The target is the flagellar protein FlbD.

Target sequence: MSVFQVTHATSEVRLTINAANVIAVEQIPLSDCARIVFVNDSAMETKETYRSVRNYLKKALAPASKDAE

Starting minibinder: SRAAVRRIARRLRGVRVTAREVREILEALARRHGLKVEESELSALIKKLEERGGTMPARDVVSLMQTVAYAAGRSVSRATALRDLSELLDELRQ

Predicted structure:
Amino acid sequence: MSVFQVTHATSEVRLTINAANVIAVEQIPLSDCARIVFVNDSAMETKETYRSVRNYLKKALAPASKDAE
Amino acid sequence: SRAAVRRIARRLRGVRVTAREVREILEALARRHGLKVEESELSALIKKLEERGGTMPARDVVSLMQTVAYAAGRSVSRATALRDLSELLDELRQ
Repeated sequence: MSVFQVTHATSEVRLTINAANVIAVEQIPLSDCARIVFVNDSAMETKETYRSVRNYLKKALAPASKDAE
Repeated sequence: SRAAVRRIARRLRGVRVTAREVREILEALARRHGLKVEESELSALIKKLEERGGTMPARDVVSLMQTVAYAAGRSVSRATALRDLSELLDELRQ
């Protein structure tokens, strides 16, 4: 599906993110955690690691089935 | 202006910032934006940088400025952080 879940680094609020609204996932310097940059130029920082968030985004963007099938 | 921000980013490409400079930059950022930053948290960040070679690229300092502001409840854009970094580095490296 086209969504994934993350946790706000500071508020600890769980969020469901529409992958279509993400333009970048960055690793925070000196940290394992991630920053997600959205199409509206806003950003959030996550409790989850950069590797985890990168994988969540990749999985959310993968088709459930290929169009050619 | 967006052109001015792009020129700053190009000028800072390849620039590395020392741990001492990073500390001074983050302290100045806190003053500029009225941020409450705990000294112990700042010292812990600088210690990690010192353990990892003692310098970091300017682009990472921009990201760190955004993280410090975010932790203090303030959203600072990449463009604003780039302009602030450029000004502060110029002052430190006169």

Everything said here about structures and binding comes from computational predictions, and none of it was measured.

## Mutant 1: R52K and Q66R

Computed binding went down with R52K in helix 3 and Q66R in helix 4. The binder's Arg52 had rested against target Leu30, while its Gln66 only grazed target Arg35 and Glu45. The mutant could not be placed reliably on FlbD. An arginine at 66 may have been repelled by target Arg35, but the two substitutions were not separated. The starting design remained the current lead.

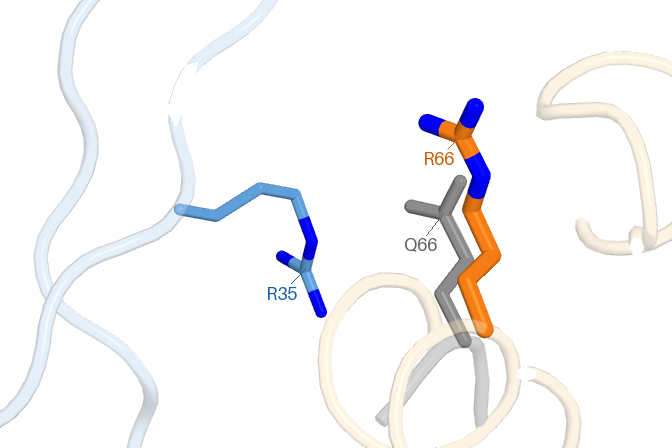
Q66R laid onto the earlier design's pose near target Arg35, with the old side chain gray, the new one orange and target residues blue. Each close-up shows one of several predicted models, with close polar atoms joined by dashes; some don't hold up in repeat predictions, and the text doesn't count them.

## Mutant 2: Q66L, A71R and S75E

Q66L and A71R in helix 4, with S75E in the following loop, came out ahead in the prediction. Where the binder's Ala71 had scarcely reached target Thr10, the long, positive Arg71 formed a salt bridge with target Glu45. Binder Leu66 brushed target Arg35, and binder Glu75 found no lasting partner. In helix 5, the binder's unchanged Arg78 gained a salt bridge to target Glu26, though this put it near the positive target Arg35. The new charge pairs plausibly helped, but no single substitution can take the credit. All three were carried forward.

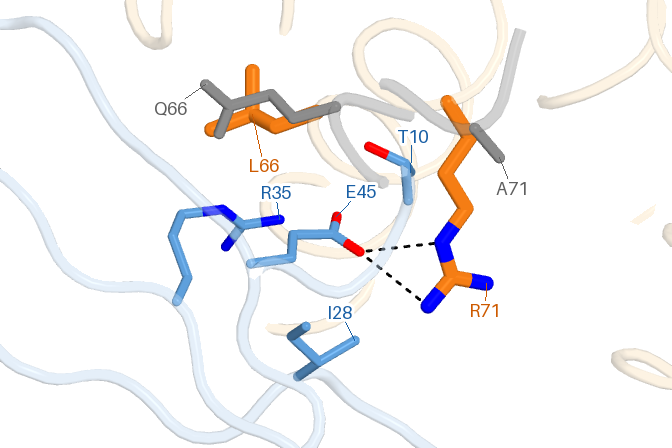
A71R and Q66L with target Thr10, Ile28, Arg35 and Glu45.

## Mutant 3: Y70W

Y70W, in helix 4, was computed to be strongly unfavorable and was dropped. The binder's Tyr70 had hydrogen-bonded to target His8 and lain against target Met44 and Glu45. With tryptophan, no dependable binding mode emerged. Perhaps the larger ring could not be accommodated among the neighbors it had in this design.

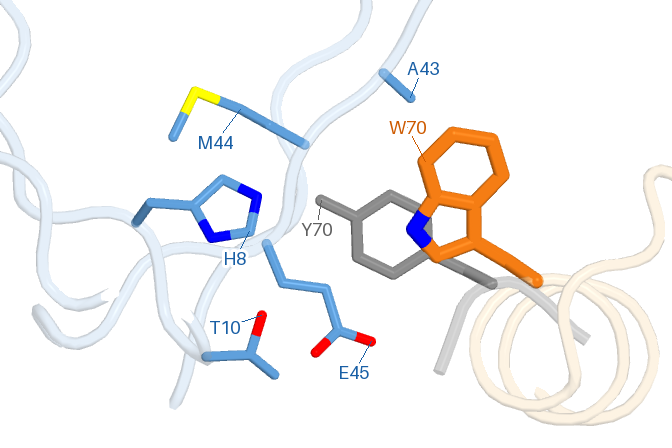
Y70W with target His8, Thr10, Ala43, Met44 and Glu45.

## Mutant 4: D60W, S63Q and T67W

The helix 4 substitutions D60W, S63Q and T67W fell far behind the current lead in the prediction. The binder's Asp60 and Ser63 had sat against target Pro29, with Ser63 also hydrogen-bonding to target Arg35. Its Thr67 had touched target Ile28 and hydrogen-bonded to target Arg35 and Glu45. The mutant's placement was uncertain, but enlarging all these small side chains probably crowded a closely fitting helix face.

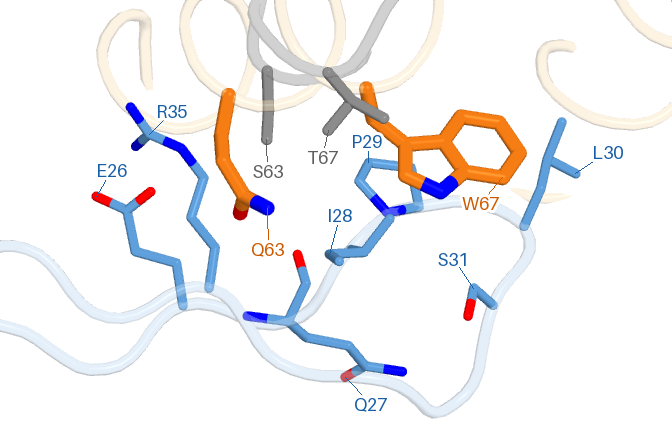
T67W and S63Q with target residues Glu26 through Ser31 and Arg35.

## Mutant 5: E41Y

With E41Y in helix 3, computed binding went up, and this mutant became the current lead. Neither glutamate nor tyrosine at this position kept any contact with FlbD. Elsewhere, binder Leu66 settled against target Arg35, and the salt bridge from binder Arg71 to target Glu45 disappeared. These contacts do not readily explain the gain.

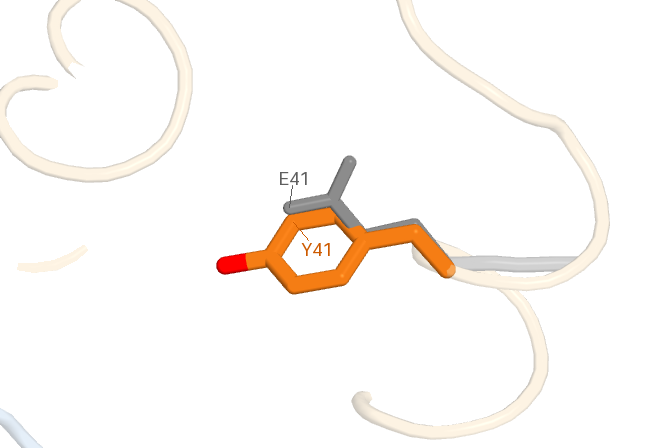
E41Y, with no target residue close enough to be drawn.

## Mutant 6: L64M

L64M in helix 4 lowered computed binding and was not kept. The binder's Leu64 had only skimmed target Pro29 and Leu30. Methionine made fuller contact with target Leu30, but the binder's Leu49 lost its own contact with that residue. The longer side chain may simply have displaced a useful neighbor.

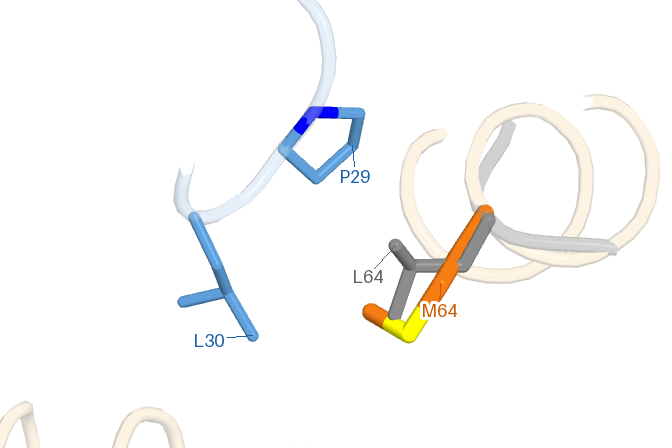
L64M with target Pro29 and Leu30.

## Mutant 7: M56Y and L66F

Pairing M56Y in strand 2 with L66F in helix 4 sent computed binding sharply down. In the current lead, Met56 lay against target Leu30 and Leu66 against target Arg35. The prediction gave no trustworthy arrangement for the mutant. Rigid aromatic rings may fit these sites less well than aliphatic chains, although either substitution could have been responsible.

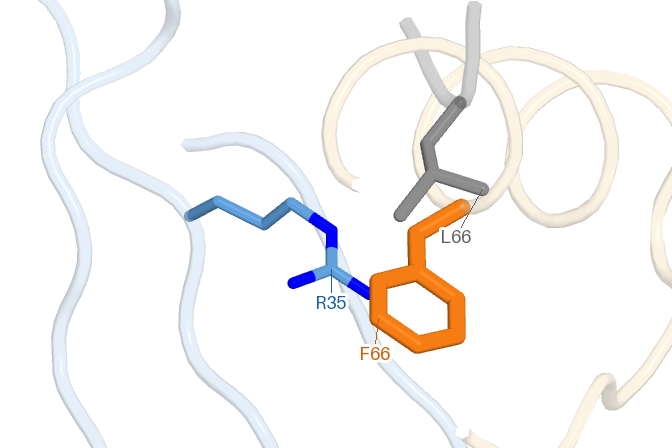
L66F with target Arg35.

## Mutant 8: R52L, L66N and E75S

R52L, L66N and E75S together came out far behind in the prediction. Leucine at binder position 52 hardly reached target Leu30, which the longer arginine had covered. Binder Asn66 only grazed target Arg35 and Glu45, and Ser75 lost the loop's faint contact with target Ser42 and Ala43. The binder's Thr67 also came away from target Ile28, and its Arg78 from target Glu26 and Arg35. The interface appeared to loosen broadly, and the current lead stood.

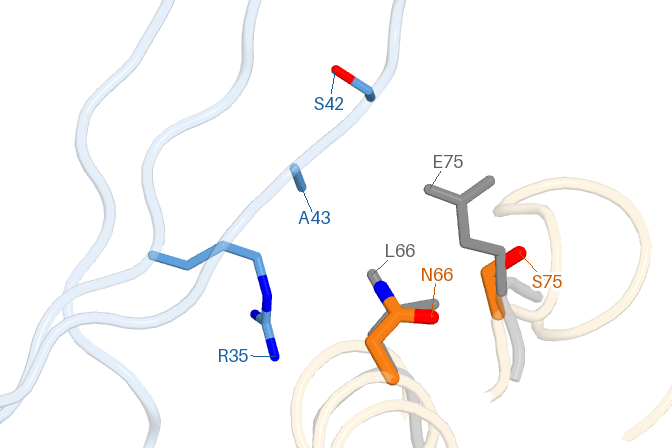
L66N and E75S with target Arg35, Ser42 and Ala43.

## Mutant 9: M56I and R78Y

M56I in strand 2 and R78Y in helix 5 were computed to be very unfavorable as a pair and were discarded. Neither new side chain held on to FlbD, so the contact of binder Met56 with target Leu30 and the salt bridge of binder Arg78 with target Glu26 were both gone. Binder Leu49 and Thr67 also lost their packing against target Leu30 and Ile28, respectively. Removing a positive charge from beside target Arg35 apparently did not compensate.

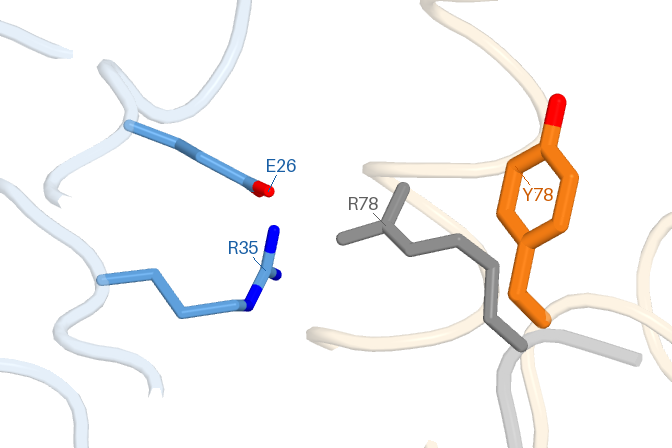
R78Y with target Glu26 and Arg35.

## Mutant 10: T67S and Y70W

Computed binding rose when T67S and Y70W were combined in helix 4, and both entered the current lead. The binder's Trp70 gave up tyrosine's hydrogen bonds to target His8 and the Glu45 backbone. In exchange, it spread across target His8, Ala9, Thr10, Met44 and Glu45 and hydrogen-bonded to the backbone of target Ala43. Binder Ser67 kept the hydrogen bond to target Glu45 but shed threonine's other contacts. Binder Arg71 regained its salt bridge to target Glu45, while binder Leu66 eased away from target Arg35.

Y70W alone had been strongly unfavorable in the prediction for mutant 3. Positions 67 and 70 lie about a helical turn apart, so removing threonine's methyl group may have let the indole settle. That remains an inference, since T67S was never tried alone and the binder now also carried Tyr41.

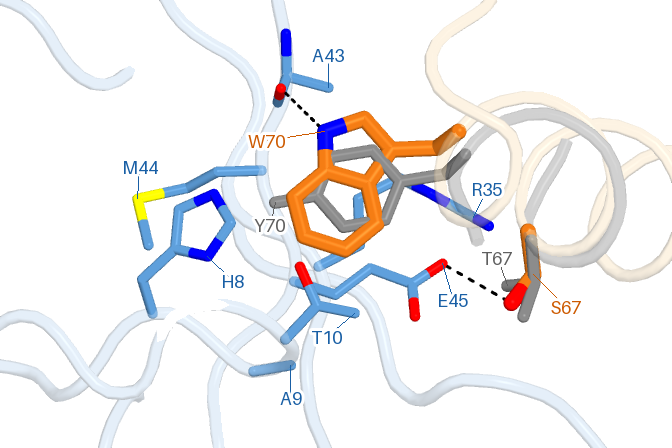
Y70W and T67S with target His8, Ala9, Thr10, Arg35, Ala43, Met44 and Glu45.

## Mutant 11: L45F and S67E

A large drop in computed binding followed L45F in helix 3 and S67E in helix 4. The binder's Leu45 had leaned on target Leu30, and its Ser67 had hydrogen-bonded to target Glu45. No convincing complex was predicted. Glutamate at 67 would probably face the like charge of target Glu45, and phenylalanine might crowd target Leu30. Neither was kept.

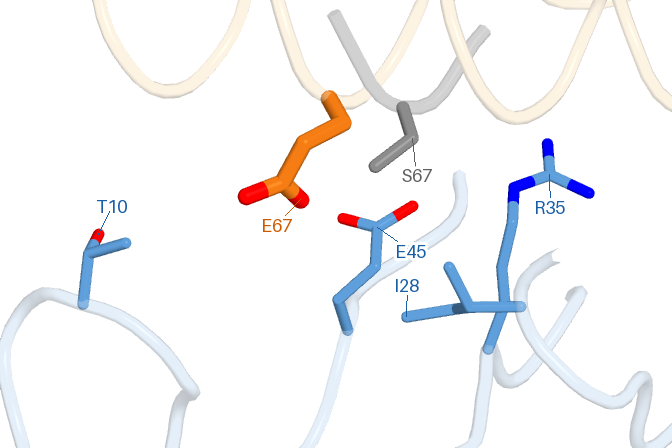
S67E with target Thr10, Ile28, Arg35 and Glu45.

## Mutant 12: W70K

W70K came out behind the current lead in the prediction. Lysine preserved the hydrogen bond to the backbone of target Ala43 and the contact with target Glu45, but no longer covered target His8, Ala9, Thr10 or Met44. Binder Leu66 returned to target Arg35, and binder Arg71 lost its salt bridge. A slender chain seemed unable to replace the broad indole surface.

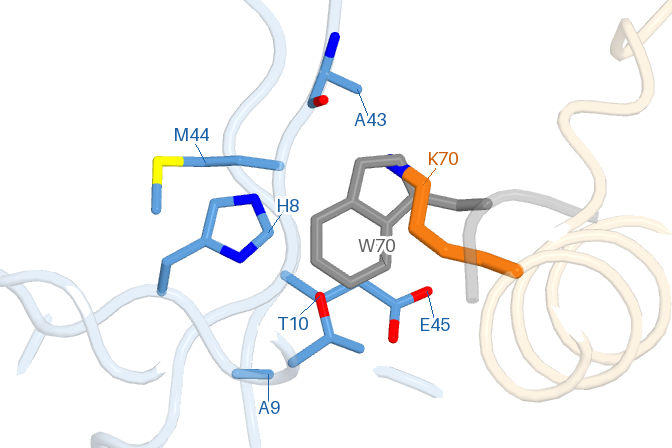
W70K with target His8, Ala9, Thr10, Ala43, Met44 and Glu45.

## Mutant 13: W70M

With W70M, computed binding fell steeply, so tryptophan stayed. Methionine touched only target Ala43 and Glu45 and made no hydrogen bond to the target backbone. Binder Arg71 again lost its salt bridge, although binder Leu66 and Ser67 picked up contacts with target Arg35. Hydrophobicity alone seemed insufficient here, and the missing hydrogen-bond donor may explain why methionine fared worse than lysine.

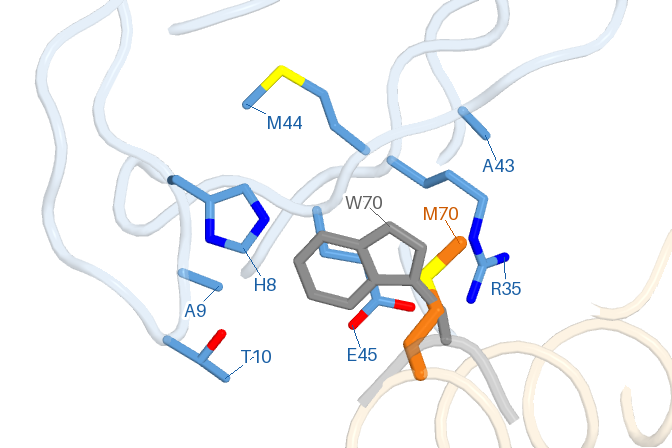
W70M with target His8, Ala9, Thr10, Arg35, Ala43, Met44 and Glu45.

## Mutant 14: R52L, L66R and W70E

The prediction put R52L, L66R and W70E far behind the current lead. Binder Leu52 again made little contact with target Leu30. Binder Arg66 sat near the positive target Arg35, and binder Glu70 near the negative target Glu45. The salt bridges from the binder's Arg71 and Arg78 were lost. Glu70 did hydrogen-bond to target His8 and the Glu45 backbone, as did binder Ser67 to target Arg35, but repulsion and lost contacts probably outweighed these gains.

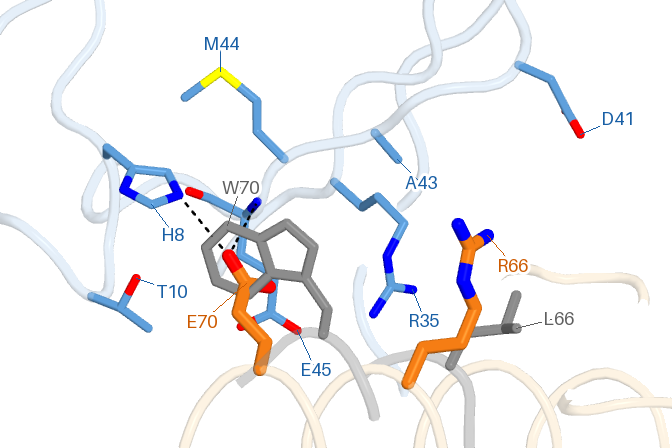
W70E and L66R with target His8, Thr10, Arg35, Asp41, Ala43, Met44 and Glu45.

## Mutant 15: D60V, S67Y and E75I

D60V and S67Y in helix 4, together with E75I in the loop, were computed to be highly unfavorable. In the current lead, Asp60 met target Pro29, Ser67 hydrogen-bonded to target Glu45, and Glu75 just reached target Ser42. The mutant's position on FlbD was unresolved. A bulky residue at 67 is a reasonable suspect, as in mutants 4 and 11, though none of them isolated it.

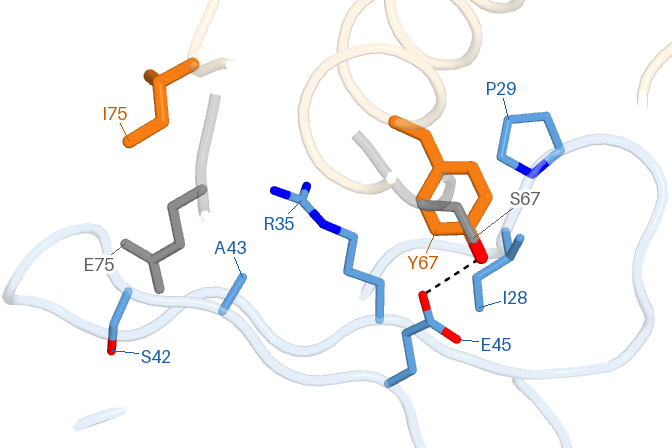
S67Y and E75I with target Ile28, Pro29, Arg35, Ser42, Ala43 and Glu45.

## Mutant 16: L66Q

L66Q, which restored the starting residue, left computed binding about the same, and the current lead was retained. Both side chains only brushed target Arg35. Binder Glu75 gained a hydrogen bond to the backbone of target Ala43, while binder Arg78 left both its partner, target Glu26, and the like charge of target Arg35. These shifts may have roughly canceled.

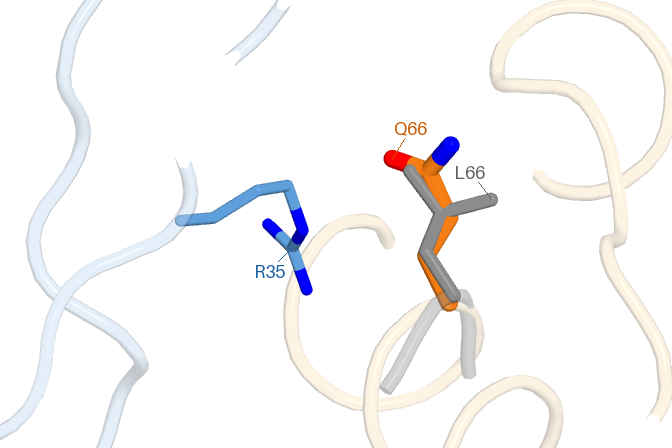
L66Q with target Arg35.

## The resulting design

The best design was mutant 10, which carried E41Y, Q66L, T67S, Y70W, A71R and S75E and came out far ahead of the starting minibinder in the prediction. Its interface was modelled with confidence.

Final sequence: SRAAVRRIARRLRGVRVTAREVREILEALARRHGLKVEESYLSALIKKLEERGGTMPARDVVSLMLSVAWRAGREVSRATALRDLSELLDELRQ

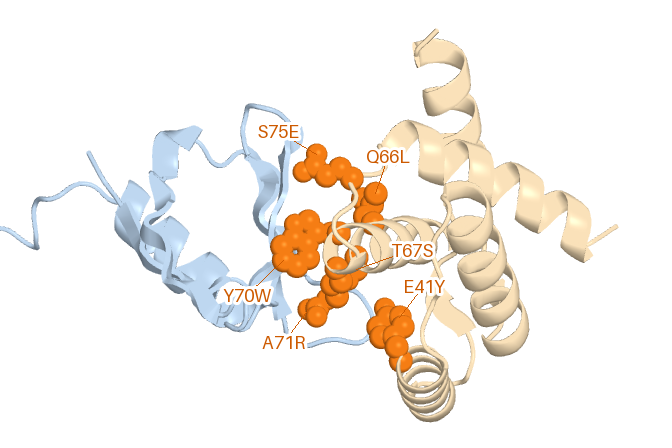
The whole final complex, with the target pale blue, the binder pale orange and side chains that differ from the start as orange spheres.

The predictions favor a binder that surrounds the target's Pro29 and Leu30 with nonpolar surface. Binder Leu45, Leu49 and Met56, with the long chains of Lys48 and Arg52, enclosed target Leu30, while binder Asp60, Ser63 and Leu64 met target Pro29. Along helix 4, they favor small hydroxyl side chains at 63 and 67, hydrogen-bonding to target Arg35 and Glu45, respectively. Position 70 did best with a broad aromatic ring able to donate a hydrogen bond, although tryptophan came out ahead only alongside Ser67 and Tyr41. Arginines at 71 and 78 complemented target Glu45 and Glu26, and position 66 accepted leucine or glutamine.

The predictions argue against methionine at 64 and flexible side chains at 70. Less certainly, because the substitutions came in combinations, they also disfavor bulk at 60, 63 and 67, shorter side chains at 52 and 56, a positive charge at 66 beside target Arg35, and negative charges at 67 or 70 beside target Glu45.